A binder for this site on phosphate acetyltransferase from Pseudomonadota had to accommodate mixed chemistry: aliphatic side chains and a proline lay among amides, threonines and positively charged arginines and lysines, spread over helices and loops. The problem was to cover the nonpolar surface while leaving the polar groups with suitable partners. All structures and binding outcomes described here were computed, and none was measured.

Target sequence: MTGIIHQLRHAAMTNRKRILLPESADPRVMQAAAELAAQNIVQIVFITLPDGVLTAPKGVEVFSELSDANDWRERAAAALTEFRAAKGMTLDKARVALENPLLLAALLVRLGYADGCVAGSIATTADVLRAGIQGLGLAKGAKQVSSIFIMELRDGRLLSFGDCAVNPDPDSVALADIAICSAKSHELLTGQTPSVALLSFSTRGSAEHPNVEKVRAALEHVQVACPELAVDGEMQFDAALVPEIAQKKAPNSVVAGKANVFIFPDLNAGNIGYKIAERIGGAKAIGPVLQGFAKPWMDLSRGCSAEDIANVAVIAAVLAK

Starting binder, a 63-residue minibinder: DYNVTAVIDRFGKITIDVRREDRPDEPLEIQQYIPKERPDGLRVIIILEDDDVIEAPVRPDPR

Predicted starting complex, target first:
Amino acid sequence: MTGIIHQLRHAAMTNRKRILLPESADPRVMQAAAELAAQNIVQIVFITLPDGVLTAPKGVEVFSELSDANDWRERAAAALTEFRAAKGMTLDKARVALENPLLLAALLVRLGYADGCVAGSIATTADVLRAGIQGLGLAKGAKQVSSIFIMELRDGRLLSFGDCAVNPDPDSVALADIAICSAKSHELLTGQTPSVALLSFSTRGSAEHPNVEKVRAALEHVQVACPELAVDGEMQFDAALVPEIAQKKAPNSVVAGKANVFIFPDLNAGNIGYKIAERIGGAKAIGPVLQGFAKPWMDLSRGCSAEDIANVAVIAAVLAK
Amino acid sequence: DYNVTAVIDRFGKITIDVRREDRPDEPLEIQQYIPKERPDGLRVIIILEDDDVIEAPVRPDPR
């Protein structure tokens, strides 16, 4: 168990949250739920039990077994009708749509029955995202879905790298949104005050290029939207991380040399960067962690382990407000 | 319900065109796309401005 995973489990225990795992037919989900419930870290909720299973693991709730489950389903149908009225949703169509357990899970999170959801061990990423977007929605002000990795360095420092998994070539507005979401995620997950570096191959105008101009424009968007956030850029990775280099290349920056949130300009940079840090640098990469939804809505890979599911459920619980 | 074309050129740029089958002359606005590698090839998840979500294969540009 890594230091950050241990820290996250402790944080989840002190403010125990309700996390939906709608894919209870998956043995990996069943195993993760049983382990988390036995340790009393997260309140796990299934939508239904799988065929042939008569009782849930001790401490796991089952939505379909609640005496007021029908009331919740009707509330969910009404909320979905209202949320998607402009797109032709009616109450009868909503009742049918909520036969999809992912969409039902999204509405149950929206209504406050649960604080977040983890899915995608069986369902595709497209199905998970569709349910999250159509049932739960993006956070107010969020422009898109994005992601971060929490990077635990060998010396114990915790950094966040965003976006390394989702957005291929964000424009300046999208990149600013990634920076803002990543700062919030970093603070919630690590407890640290975010210090955000917008990365480039240029530091404070040392090069001219449209890719550099994109990053500068993103900085301006962040500063307008979040004037209290410690953010700076464009800057090279070493200037963001290393105090002596920061003193030379970006004097008087409140971020350079002490950044803990690193925003890569595109997917190539972010994906390559985090894998080099992990595979050569010995960092432990935790993620990708989705962000931008109104409440925690997490995707899994179909090749995930039960341990991965448990870790992502803990992350969702810590991100929950 | 949709006609989807997603192509990748030799430089790695993905170009996406989405239209409703009943309105083939009206391209739709794409909010976001997310490339995904699958065992059977590259795919893309497309999030439309109206919050519909589509998954489609990505094909090489024929040029």
């Amino acid at each position: 168990m890594t230091g950050i995973i241990h820290q996250l489990r402790h944080a989840a225990m002190t403010n125990r949250k309700r996390i939906l795992l709608p894919e209870s037919a998956d043995p990996r989900v069943m195993q993760a739920a049983a382990e988390l419930a036995a340790q009393n870290i997260v309140q796990i909720v299934f939508i239904t039990l799988p065929d042939g299973v008569l009782t849930a693991p001790k401490g796991v709730e089952v939505f379909s077994e609640l005496s007021d489950a029908n009331d919740w389903r009707e509330r969910a149908a009404a909320a979905l009708t209202e949320f998607r009225a402009a797109k032709g949703m009616t109450l009868d169509k909503a009742r049918v749509a909520l036969e999809n357990p992912l969409l039902l899970a999204a509405l149950l999170v929206r209504l406050g029955y649960a604080d977040g959801c983890v899915a995608g061990s069986i369902a595709t990423t497209a199905d998970v995202l569709r349910a999250g977007i159509q049932g739960l929605g993006l956070a107010k002000g969020a422009k898109q879905v994005s992601s971060i990795f929490i990077m635990e360095l060998r010396d114990g420092r915790l950094l966040s790298f965003g976006d390394c998994a989702v957005n291929p070539d964000p424009d300046s507005v999208a990149l600013a949104d990634i920076a803002i979401c990543s700062a919030k995620s970093h603070e919630l997950l690590t407890g640290q005050t975010p210090s955000v570096a917008l990365l480039s191959f240029s530091t404070r105008g040392s090069a001219e290029h449209p890719n550099v101009e994109k990053v500068r424009a993103a900085l301006e968007h962040v500063q307008v939207a979040c004037p209290e956030l410690a953010v700076d850029g464009e800057m090279q990775f070493d200037a963001a991380l290393v105090p002596e280099i920061a003193q030379k290349k970006a004097p008087n920056s409140v971020v350079a040399g002490k950044a803990n949130v690193f925003i890569f300009p595109d997917l190539n940079a972010g994906n390559i960067g985090y894998k080099i840090a992990e595979r050569i640098g010995g960092a432990k990469a935790i993620g990708p962690v989705l962000q931008g939804f109104a409440k925690p809505w997490m995707d899994l890979s179909r090749g995930c382990s039960a341990e991965d599911i448990a870790n992502v459920a803990v992350i969702a619980a810590v991100l929950a407000k | 319900d949709y006609n989807v074309t997603a192509v990748i050129d030799r430089f790695g740029k993905i170009t996406i065109d989405v239209r409703r089958e009943d309105r083939p002359d009206e391209p739709l606005e794409i909010q976001q796309y997310i490339p995904k590698e699958r065992p059977d090839g590259l795919r893309v998840i497309i999030i439309l401005e109206d919050d519909d979500v589509i998954e489609a294969p990505v094909r090489p540009d024929p040029r």

In the starting model, the binder's third strand (Gln32 to Pro35) lay against target loop residues Val145, Val166, Asn167 and Pro168. Its fourth and fifth strands met a helical stretch of the target between Thr125 and Gln134. Each round made one replacement in the parent, meaning the best design up to that point.

Our model estimated that Gln32→Val, in the binder's third strand, greatly diminished binding. The glutamine had rested against target Val145 and hydrogen-bonded to both its backbone and Asn167. Valine is shorter and has no polar side-chain group, so the loss of these bonds probably explained why the variant could not be placed reliably on the target.

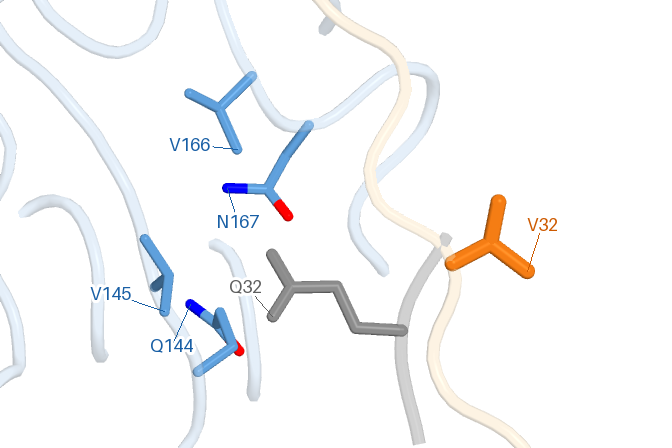
Gln32→Val laid onto the parent's pose near target Gln144, Val145, Val166 and Asn167, with the old side chain gray, the new one orange and target residues blue. Each close-up shows one of several predicted models, with close polar atoms joined by dashes; the description keeps to bonds found in a majority of the models.

Relative to the parent, Asp50→Met made the predicted interaction much weaker. This binder loop residue had only grazed target Arg84 and Lys87, yet no dependable binding mode was found with methionine. A carboxylate can attract basic residues without close contact, so its charge may have mattered, as may aspartate's ability to support a tight turn.

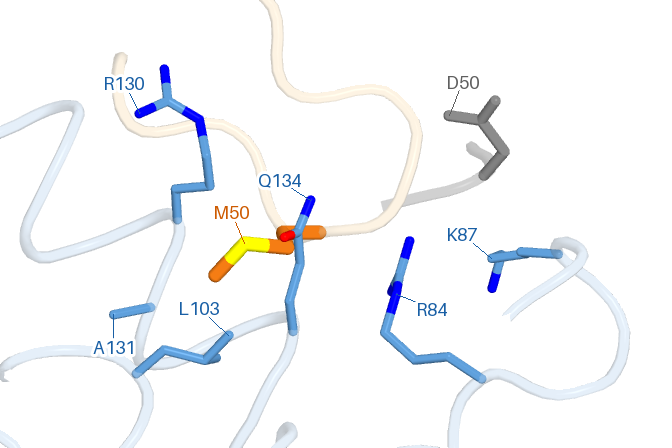
Asp50→Met laid onto the parent's pose, with target Arg84, Lys87, Leu103, Arg130, Ala131 and Gln134.

Predicted binding with Asp50→Trp worsened sharply, and the complex was again uncertain. Both a flexible chain and a rigid ring had now fared poorly in place of the aspartate beside target Arg84 and Lys87. Since each added bulk and removed charge, the two effects could not be separated.

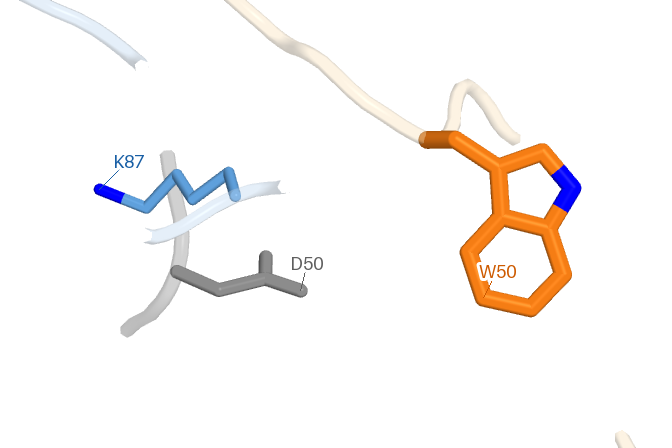
Asp50→Trp laid onto the parent's pose, beside target Lys87.

The model estimated that Val53→Phe, in the binder's fifth strand, cut binding severely. Valine had sat against target Arg130, to which it also made a backbone hydrogen bond. Phenylalanine reached Ala126, Leu129 and Arg130, but the hydrogen bond disappeared, and binder Arg38 no longer lay near target Arg302. The ring may have gained its wider contact by pushing the strand out of position.

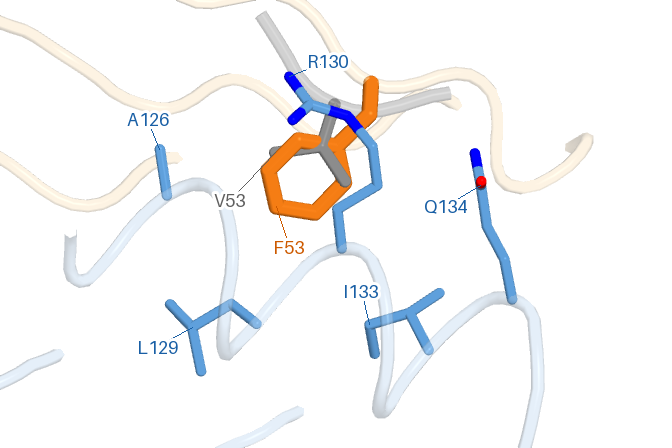
Val53→Phe with target Ala126, Leu129, Arg130, Ile133 and Gln134.

Arg38→Asp left the computed interaction neither stronger nor weaker, and the parent was retained. The arginine, in a binder loop, had been close to the like-charged target Arg302, whereas aspartate found no lasting partner. Binder Lys36 now approached Arg302 instead, so one repulsion may simply have been exchanged for another.

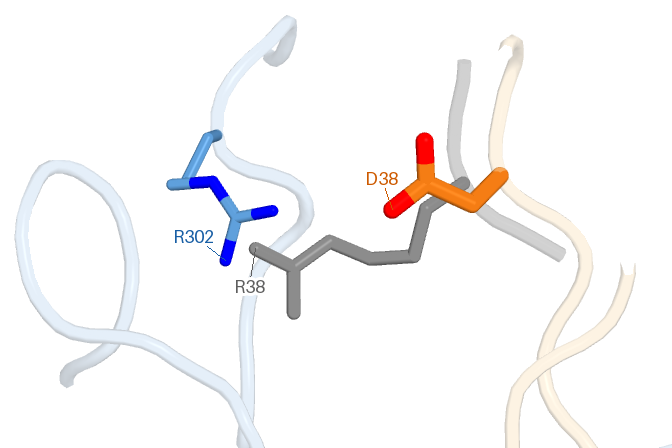
Arg38→Asp near target Arg302.

Modelled binding with Tyr33→Arg worsened. In the third strand, the tyrosine had lain against target Pro168, a favorable pairing of an aromatic face with a proline ring; arginine only brushed Val166 and Pro168. Elsewhere, binder Asp50 gained a backbone hydrogen bond to target Arg84, and Asp51 and Asp52 formed salt bridges with Arg84 and Arg130, respectively. These gains apparently did not make up for the lost ring contact.

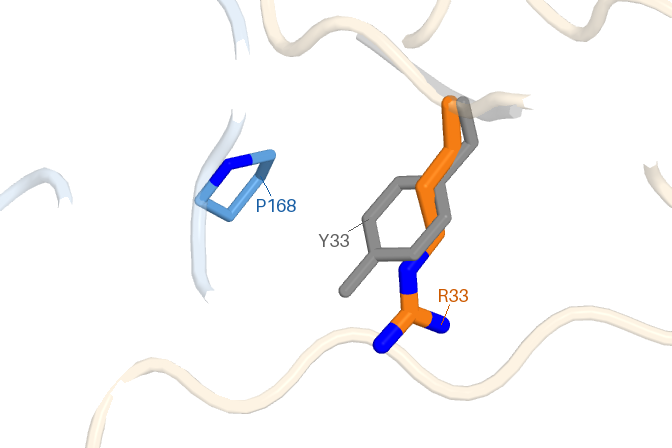
Tyr33→Arg beside target Pro168.

Our model estimated that Leu28→Pro boosted binding, and this variant became the parent. Neither residue at this binder loop position made persistent contact with the target, although binder Lys36 now settled against target Thr125. Proline restricts the backbone and may have steadied the approach to the third strand, but the contacts alone did not establish a cause.

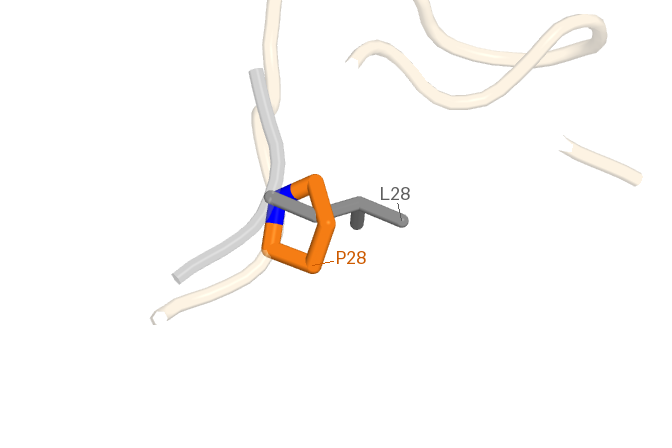
Leu28→Pro, with no target residue close enough to be drawn.

Relative to the new parent, Gln31→Arg made the predicted interaction stronger, and it was carried forward with Pro28. This third-strand glutamine had only skimmed target Leu138, Lys143 and Gln144. Arginine packed against Leu138, while binder Lys36 lost a hydrogen bond to target Thr125. The benefit plausibly came from arginine's long hydrocarbon segment, which can cover a leucine while its charged tip stays in water.

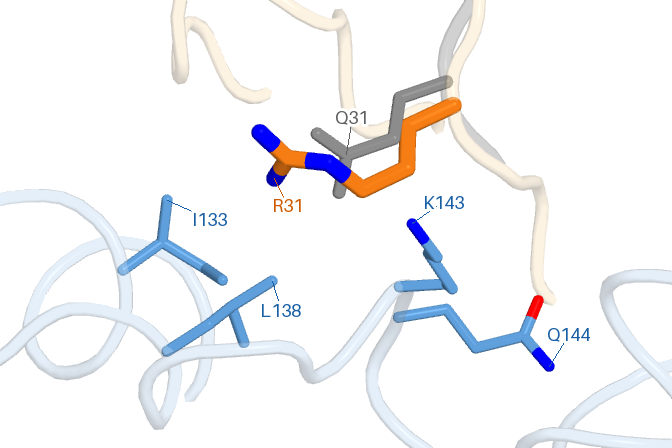
Gln31→Arg with target Ile133, Leu138, Lys143 and Gln144.

Binding with Tyr33→Leu was predicted to worsen. Like arginine before it, leucine made only glancing contact with target Val166 and Pro168, and binder Arg20 also came near the like-charged target Lys87. Hydrophobicity alone thus seemed insufficient; both results suggested that Pro168 was better matched by tyrosine's flat ring.

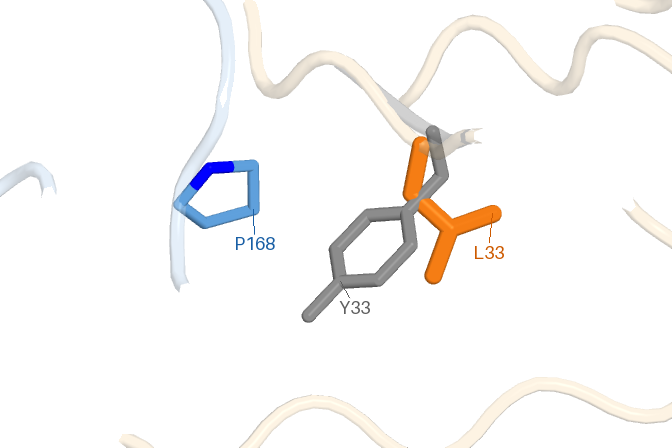
Tyr33→Leu beside target Pro168.

By the model's estimate, Pro39→Gly did not appreciably change binding, so the parent stood. Neither residue engaged the target from this binder loop, and the extra backbone freedom of glycine carried no evident cost.

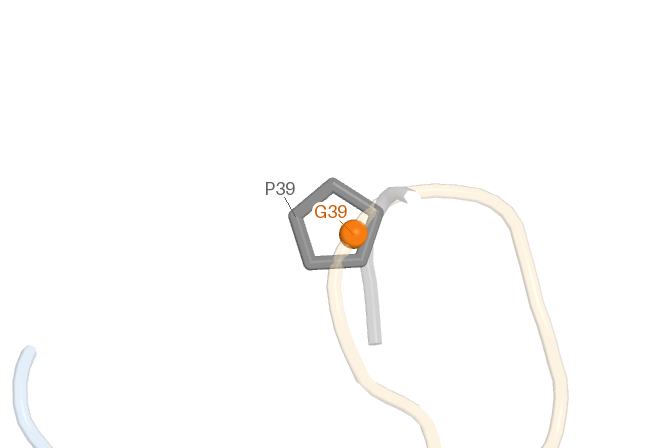
Pro39→Gly, with no target residue near enough to be shown.

Compared with the parent, Glu29→Pro made the modelled interaction neither stronger nor weaker and was not kept. This loop position stayed clear of the target in both designs, while binder Arg20 drew near the positive charge of target Lys87. The gain from proline at position 28 therefore did not extend to its neighbor.

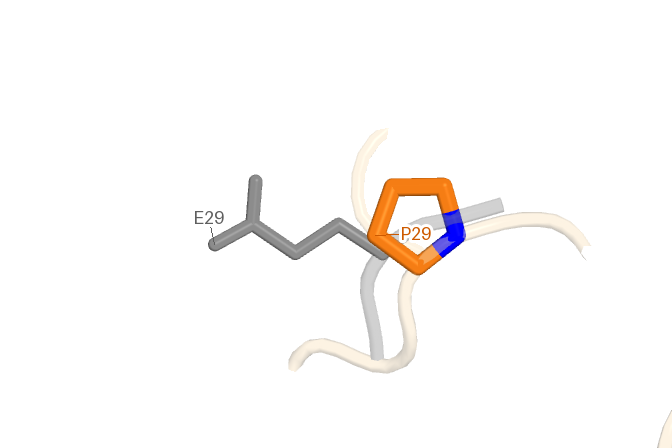
Glu29→Pro, with no target residue within drawing range.

Predicted binding with Val7→Thr held, leaving the parent in place. Neither residue in the binder's first strand had a steady target partner. Threonine keeps valine's branched, strand-favoring shape, which probably made the added hydroxyl easy to tolerate.

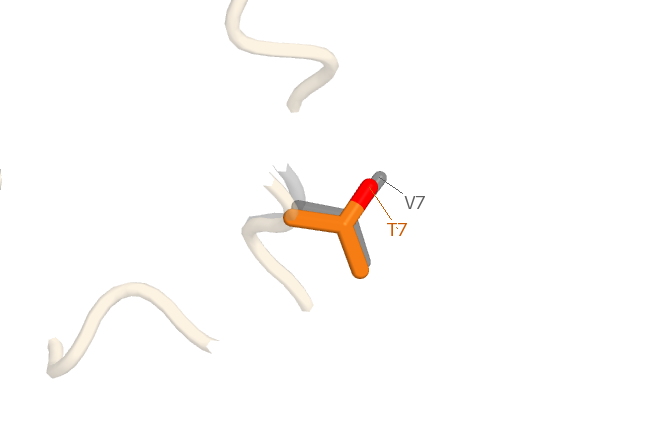
Val7→Thr, with no target residue close enough to appear.

Our model estimated that Val53→Ser greatly diminished binding. In this parent, the valine nestled against target Arg130 and Ile133 and retained its backbone hydrogen bond to Arg130; the serine variant had no well-defined bound arrangement. Serine offers little nonpolar surface and favors strands less, so it may have been unable to hold that backbone in place.

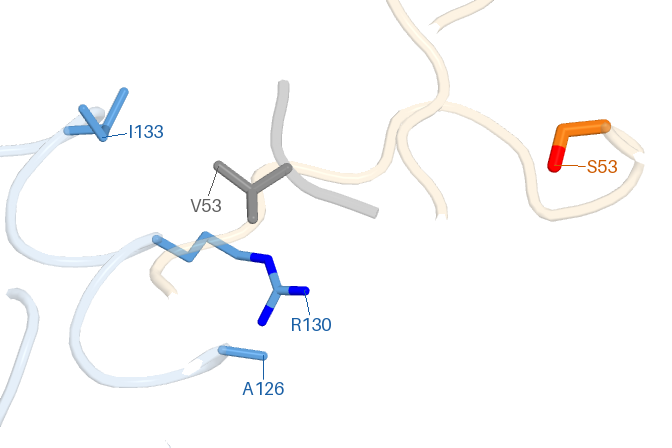
Val53→Ser laid onto the parent's pose, with target Ala126, Arg130 and Ile133.

Relative to the parent, Arg38→Glu left the computed interaction about as strong as before and was not adopted. Glutamate, longer than aspartate, turned the like-charge pairing with target Arg302 into a salt bridge, and binder Lys36 traded its packing against target Thr125 for a hydrogen bond. That neither acid helped suggested that charge mattered little here, perhaps because water screened it.

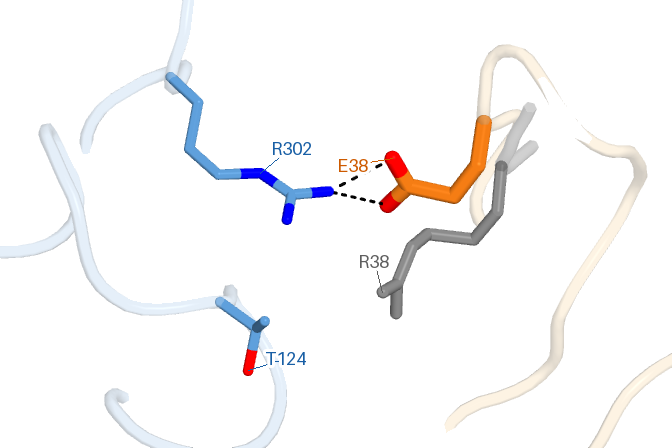
Arg38→Glu with target Thr124 and Arg302.

Binding with Thr15→Ser was predicted to hold, and the parent was unchanged. The replacement removed a methyl group from the binder's second strand, at a position that made no sustained target contact before or after.

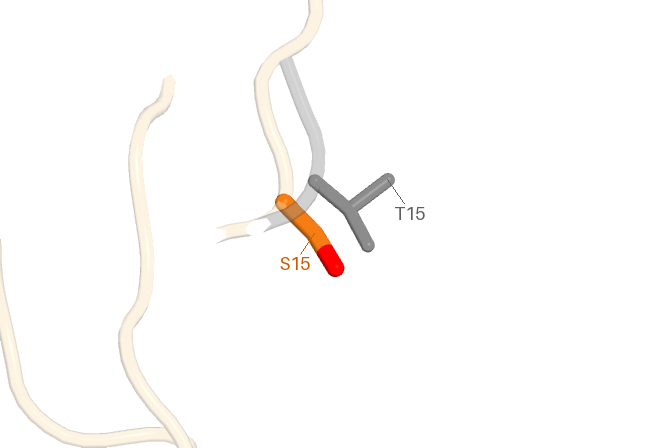
Thr15→Ser, with no target residue near enough to be drawn.

The model estimated that Val53→His weakened binding substantially. Valine's packing against target Arg130 and Ile133 and its backbone hydrogen bond gave way to a complex that could not be modelled with confidence. Taken with phenylalanine and serine, this result suggested that the position needed a compact, branched, nonpolar side chain.

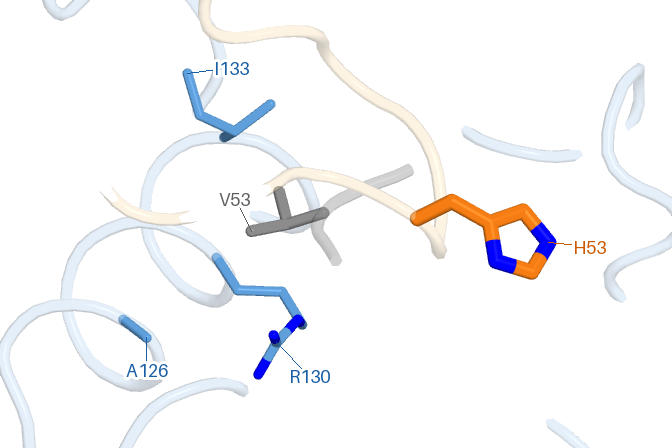
Val53→His laid onto the parent's pose, with target Ala126, Arg130 and Ile133.

The best design overall combined Leu28→Pro and Gln31→Arg. It was predicted to bind far better than the starting binder, and its interface was modelled with confidence.

Final binder: DYNVTAVIDRFGKITIDVRREDRPDEPPEIRQYIPKERPDGLRVIIILEDDDVIEAPVRPDPR

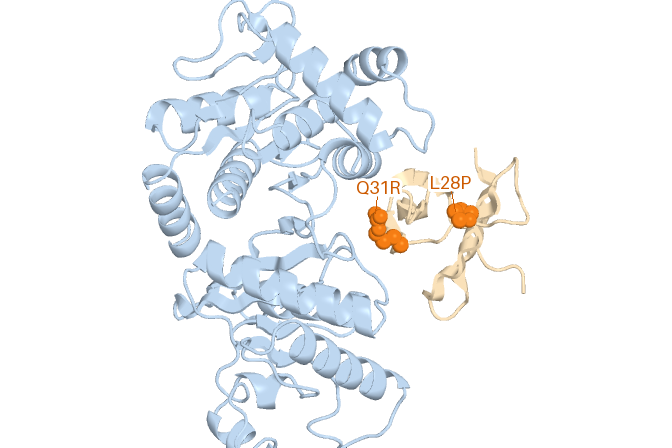
The whole final complex, with the target pale blue, the binder pale orange and the side chains that differ from the start as orange spheres.

Against the target's loops, the predictions favored a long polar side chain at binder position 32, where glutamine hydrogen-bonded to Asn167 and the Val145 backbone. They also favored an aromatic ring at 33 against Pro168 and arginine's reach at 31 against Leu138, with proline at 28 helping indirectly. On the helical side, they favored a compact aliphatic residue at 53, against target Arg130 and Ile133, and a small acidic residue at 50, which formed a salt bridge with target Lys87 in the final model.

Other binder residues contributed contacts but were never varied. Ile34, Pro35 and Lys36 met target Val166, Pro168 and Thr125, respectively; Ile45 covered Thr125, Ala126 and Leu129; and Glu55 rested on Ala126. Asp51 engaged target Ile133 and Gln134, and Asp52 paired with Arg84 and Lys87.

The predictions disfavored removing the amide at 32 or the ring at 33, placing bulky hydrophobic residues at 50, and putting a ring or a small polar group at 53. Reversing the charge at 38 and making the tested changes at 7, 15, 29 and 39 brought no predicted gain. Overall, the models favored side chains that fitted the local shape and preserved hydrogen bonding over those that merely added bulk or another salt bridge.